User: How can a minibinder cover exposed aromatic and aliphatic side chains while also satisfying the polar backbone of nearby strands? That is the problem at this site on a probable GNAT family acetyltransferase from Flavobacterium branchiophilum.

Target: MITLQKANRQDIKIIQDIAYKTWPSTYQNIISKAQIAFMLDAFYNDKTLTDNILNKNHHFVLAYEGEQCLGFGSYEFDYQNTQKTRIHKLYLLPNCQGKGIGQELLTYITNEALQQHNIGLHLNVNKYNQAVLFYKKQGFEITKEYDLEIGQGYLMEDYIMEKKI

Starting binder: SALRKELRKLKKLMEAILDYMGDQPNPDSGGILQQLIKLGDKAAVASFLANAAKLQIAYKFYMKYKKRYDEIKKELGLSEDEDDDED

Model: The 87-residue binder meets the site with three helices and a loop. All structures and outcomes here come from computation, not from measurement. Each trial is compared with the parent sequence, the best design up to that point.

User: The first trial is P27L, F48D and N51S. Loop residue P27 rests on target L90 and F134. In helix 3, F48 covers target T26, Y27 and I30, while N51 makes little contact. Is this variant worse at binding?

Model: Yes, it is predicted to be far worse, with no reliable bound structure. A charge replacing a packed ring is a plausible cause, though the substitutions are not separated.

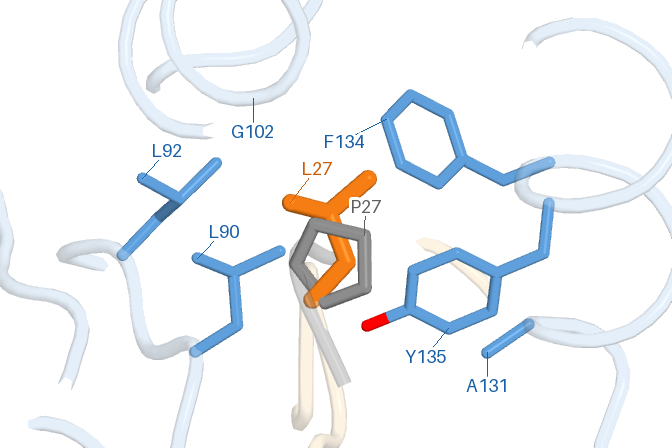
P27L near target L90 and F134, with the old side chain gray, the new one orange and target residues blue. Only one of the repeated predictions is pictured each time, with dashes for its possible hydrogen bonds; some don't hold up in repeat predictions, and the text doesn't count them.

User: L18 in helix 1 touches target F38 and F43. Loop residue S29 touches target Y91 and bonds through its backbone to T26. Would you expect L18A with S29T to destabilise the complex?

Model: Yes, it is likely much destabilised. A18 reaches only target F43, and T29 loses both of serine's contacts. A less covered aromatic patch and a shifted loop may both contribute.

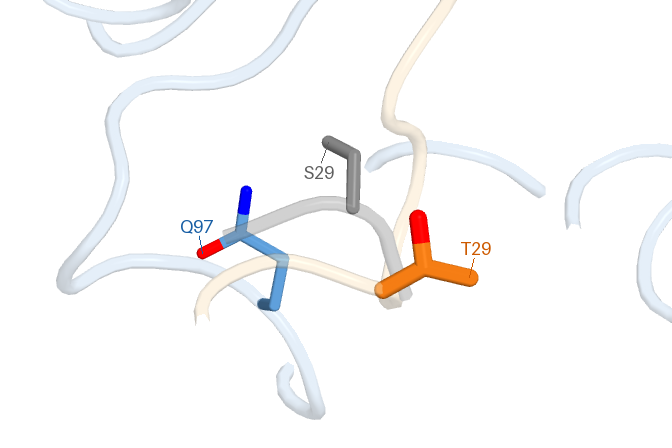
S29T near target Q97, with the old binder laid onto the new pose.

User: The loop backbone at G30 hydrogen-bonds to target T26 and Q97, and F61 in helix 3 lies against target I150, G151, Q152 and Y154. Do G30W and F61L tighten the hold?

Model: Seemingly not; the predicted grip stays similar. W30 loses those bonds, while L61 keeps all its partners but G151. New contacts, including binder L13 against target I150, may compensate.

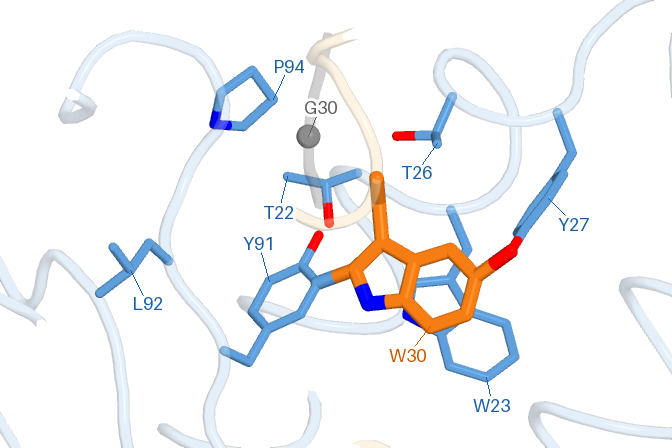
G30W near target T26 and Y91.

User: In helix 3, A50 touches target Y128, K54 bonds to target L155 and E157, and L55 meets target Y27, I31 and M39. Does the A50L, K54L, L55F variant bind more tightly?

Model: No; predicted binding is weaker. L54 loses the hydrogen bond and salt bridge, and F55 misses target I31. The added hydrophobic surface apparently cannot repay those losses.

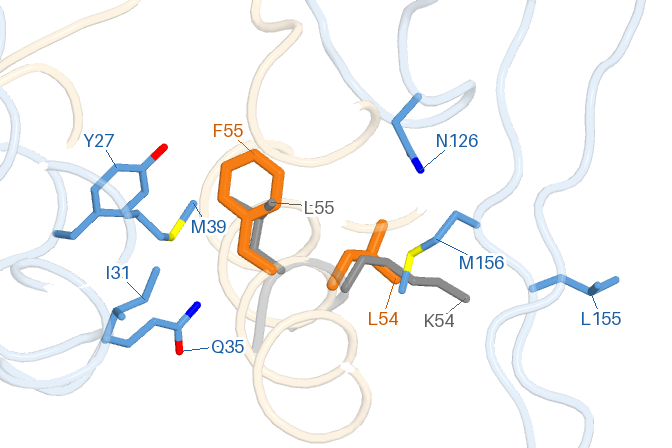
L55F and K54L among target Y27, I31, M39 and M156.

User: M21 in helix 1 sits against target M39 and F43, and F48 covers the patch around target Y27. Is it fair to say M21T with F48G outperforms the parent sequence?

Model: No; it is predicted to underperform badly, and no convincing complex emerges. Removing two large hydrophobic side chains probably leaves both patches poorly covered.

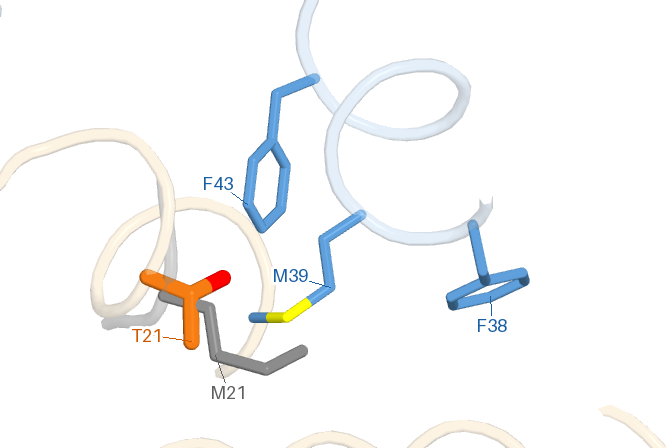
M21T beside target F38, M39 and F43.

User: Loop residue D23 forms a salt bridge with target R86 and a hydrogen bond with H88, while P27 meets target L90 and F134. Should D23E with P27A leave binding intact, or change it?

Model: Leave it intact, by prediction. E23 keeps both interactions, and A27 still touches target F134. The site seems to accept either length of acid.

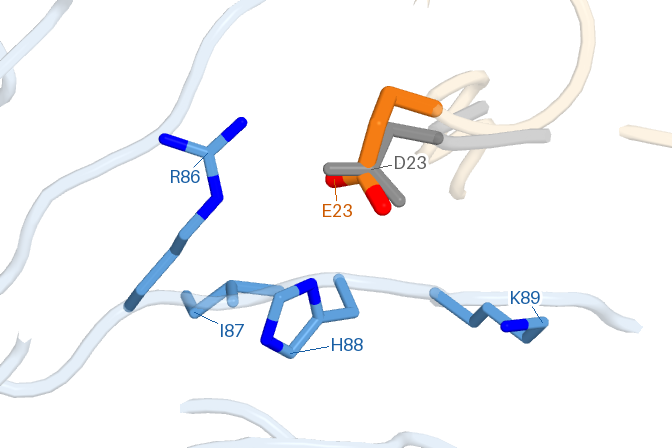
D23E beside target R86 and H88.

User: In helix 3, L49 touches target I30, and N51 only grazes target Y27 and its surroundings. Is the L49Q, N51H variant worse at binding?

Model: No, the predictions are comparable. Q49 has no lasting contact, but H51 hydrogen-bonds to target Y27 and leans on Y128, perhaps offsetting the loss.

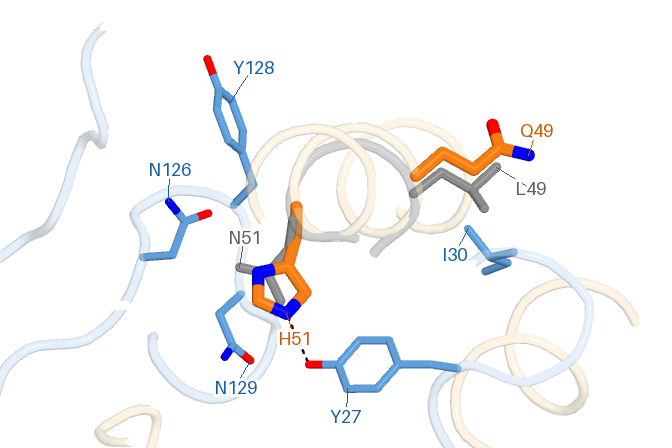
N51H and L49Q near target Y27, I30 and Y128.

User: Would L36Q, N51V and Y59T destabilise the complex? L36 in helix 2 touches target Q130, N51 is scarcely engaged, and Y59 in helix 3 covers target Q35 and F38.

Model: Yes, that is the prediction. Q36 nearly leaves target Q130, although V51 reaches target N129 and T59 keeps both partners, adding a hydrogen bond. Lost hydrophobic bulk may outweigh these gains.

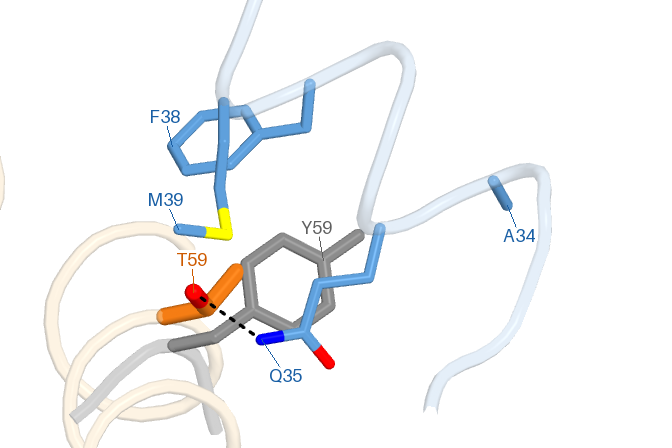
Y59T beside target Q35 and F38.

User: Y59 and Y62 in helix 3 both lie against target F38. Does the Y59H, Y62K variant hold on more tightly?

Model: Seemingly not; its predicted grip loosens greatly, and its placement becomes uncertain. Target F38 probably prefers the two tyrosine rings to more polar neighbours.

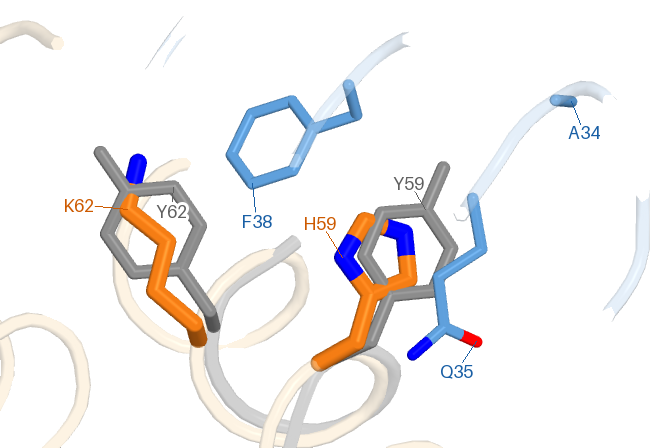
Y59H and Y62K near target Q35 and F38.

User: Next come D23E, S29D and I57E. D23 pairs with target R86, S29 contacts target T26 and Y91, and I57 in helix 3 touches target Y154. Is binding tighter?

Model: No, computed binding is essentially unchanged. E23 and E57 keep their predecessors' contacts, while D29 turns toward target P94, N95 and Q97, possibly trading one foothold for another.

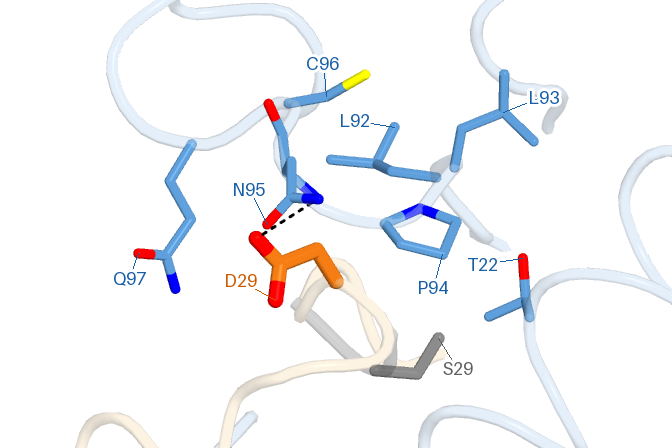
S29D near target P94, N95 and Q97.

User: Do P27V, Q35N and F61Y outperform the parent sequence? P27 meets target L90 and F134, binder Q35 in helix 2 brushes target Q97, and F61 covers the patch around target I150.

Model: No; predicted performance is on par. V27 and Y61 preserve the packing, which probably explains it, and N35 has little contact to lose. The starting design remains the parent sequence.

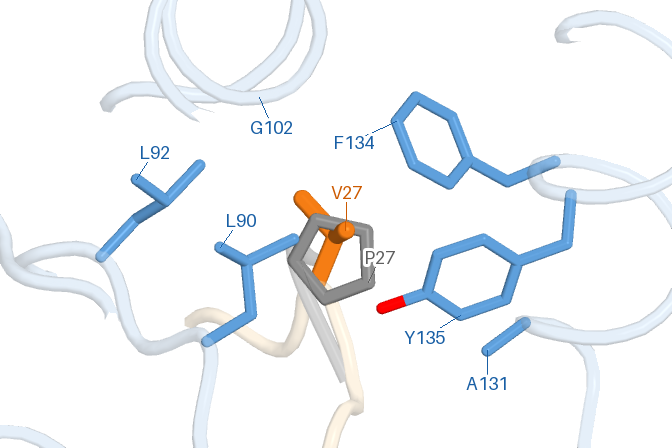
P27V beside target L90 and F134.

User: In the loop, Q24 makes backbone hydrogen bonds to target H88 and Y91, and N26 makes one to target L90. Should Q24N with N26D leave binding intact, or change it?

Model: Change it for the better, the predictions say. N24 pairs backbone to backbone with both target H88 and L90, and D26 hydrogen-bonds to target N129. The loop may fit the strand better, though neither substitution earns the credit alone. Both enter the parent sequence.

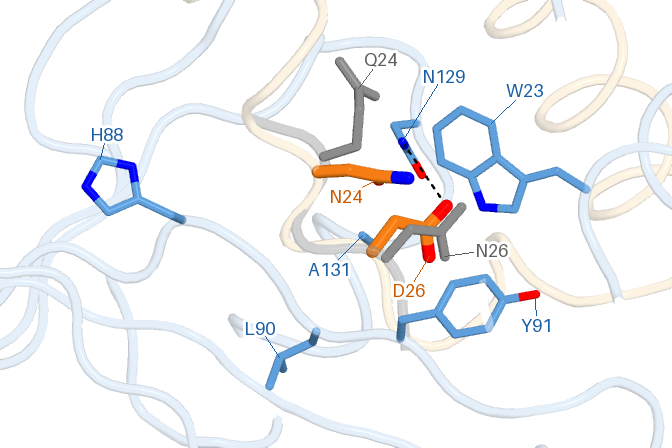
Q24N and N26D near target H88, L90 and N129.

User: A16 in helix 1 touches target L148, and S29 now only skims target T26, L90 and Y91. Is the A16K, S29L variant worse than this new parent sequence?

Model: Yes, it is modelled as worse. K16 still meets target L148 and L29 settles on target Y91, but D26 stops packing against target N129. Leucine may displace the loop, although the contacts offer no clear explanation.

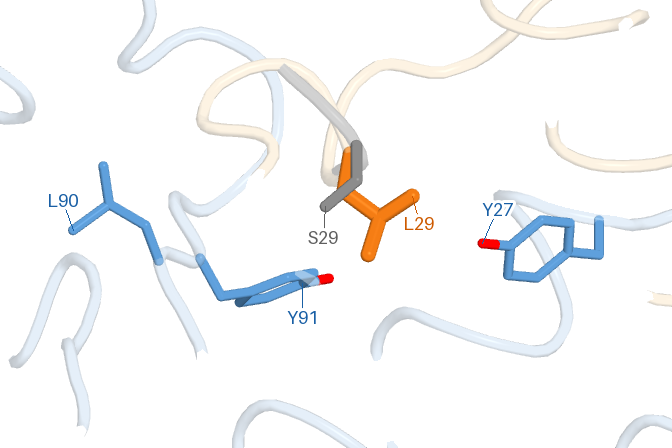
S29L near target Y27, L90 and Y91.

User: Would P25S, P27Q and F61A destabilise the complex? The two loop prolines contact target L123, Y135, L90 and F134, while F61 covers the region of target I150 and Y154.

Model: Yes, severe destabilisation is expected, with no dependable bound arrangement. The loop probably loses rigidity and nonpolar contact just as helix 3 loses a ring.

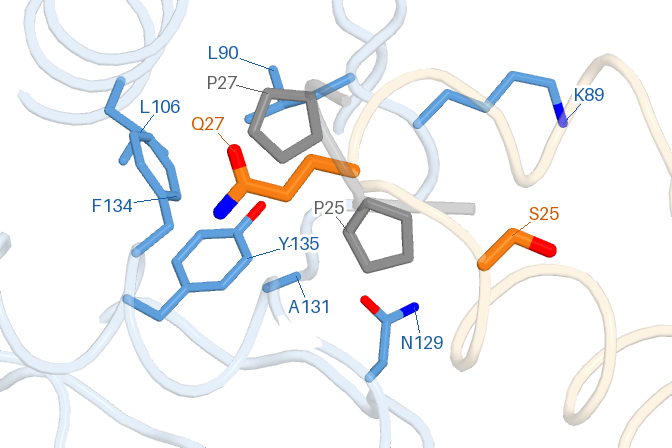
P27Q and P25S near target L90, F134 and Y135, with the variant laid onto the earlier design's pose.

User: I17 in helix 1 touches target I150, D26 bonds to target N129, and Q56 in helix 3 bonds to target I30 and touches I31. Do I17V, D26S and Q56A tighten the hold?

Model: Seemingly not; the modelled grip loosens. V17 keeps its contact, S26 exchanges target N129 for the L90 backbone, and A56 loses both partners. The missing side-chain hydrogen bonds may be responsible.

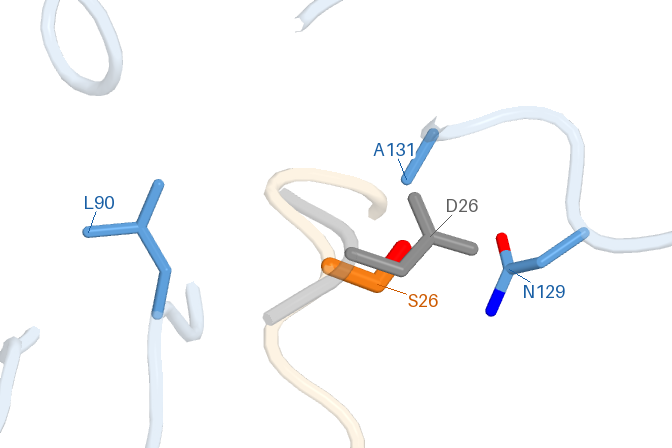
D26S near target L90, N129 and A131.

User: A16 touches target L148, loop residue I32 touches target P94, and A52 in helix 3 touches target I31. Does the A16N, I32R, A52S variant bind more tightly?

Model: No; predicted binding is far weaker, and the binder cannot be placed reliably. Three nonpolar contacts receive polar groups, which are presumably costly to strip of water.

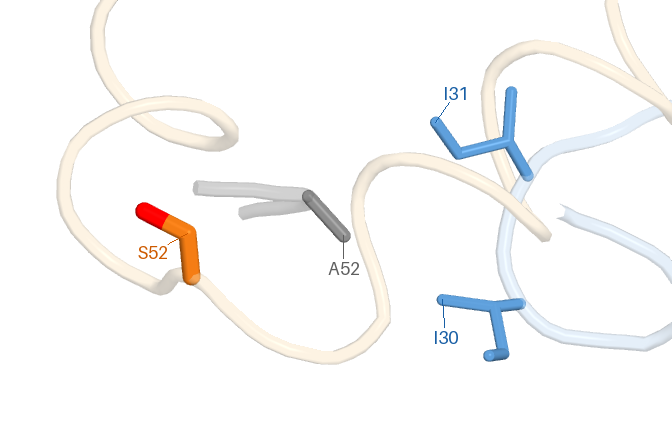
A52S near target I30 and I31, with the variant laid onto the earlier design's pose.

User: Do A16K, D28N and G31Q outperform the parent sequence? A16 meets target L148; in the loop, D28 touches target Q97 and G31 hardly reaches it.

Model: Yes, they are predicted to outperform it, and all three carry forward. K16 only brushes target L148, while N28 and Q31 both lie against target Q97. The extra loop contact may help, but no substitution is isolated.

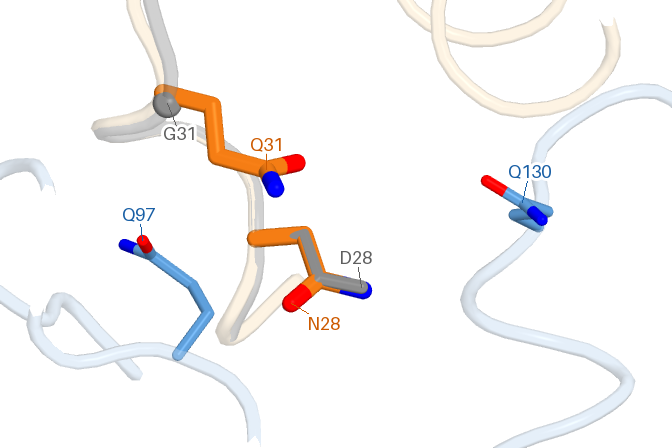
G31Q and D28N near target Q97 and Q130.

User: Which design is best overall?

Model: The one carrying A16K, Q24N, N26D, D28N and G31Q, which is predicted to bind better than the start and has a confidently modelled interface.

Final binder: SALRKELRKLKKLMEKILDYMGDNPDPNSGQILQQLIKLGDKAAVASFLANAAKLQIAYKFYMKYKKRYDEIKKELGLSEDEDDDED

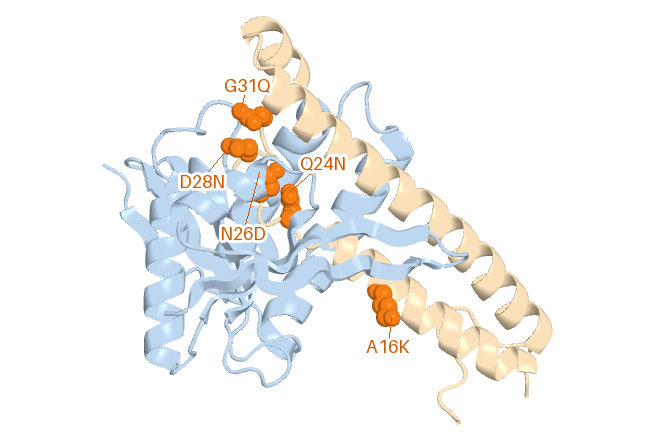
The whole final complex, with the target pale blue, the binder pale orange and side chains that differ from the start as orange spheres.

User: What does this target want from a binder?

Model: The predictions favor a hydrogen-bonding loop flanked by hydrophobic helices. In the loop, they favor either acid at 23 facing target R86, N24 with D26 along target H88, L90 and N129, and amides at 28 and 31 beside target Q97. P25 and I32 supply nonpolar contact, and position 27 accepts proline, alanine or valine.

On the helices, they favor large hydrophobic residues at 18, 21 and 48, leucine at 55, and tyrosines at 59 and 62, together covering target Y27, I30, I31, F38, M39 and F43. Binder K54 and Q56 appear worth keeping, and position 61 takes phenylalanine, tyrosine or leucine.

Because the substitutions come in groups, these preferences are inferences. The main thing to avoid is shrinking several nonpolar contact residues, or making them polar, at once.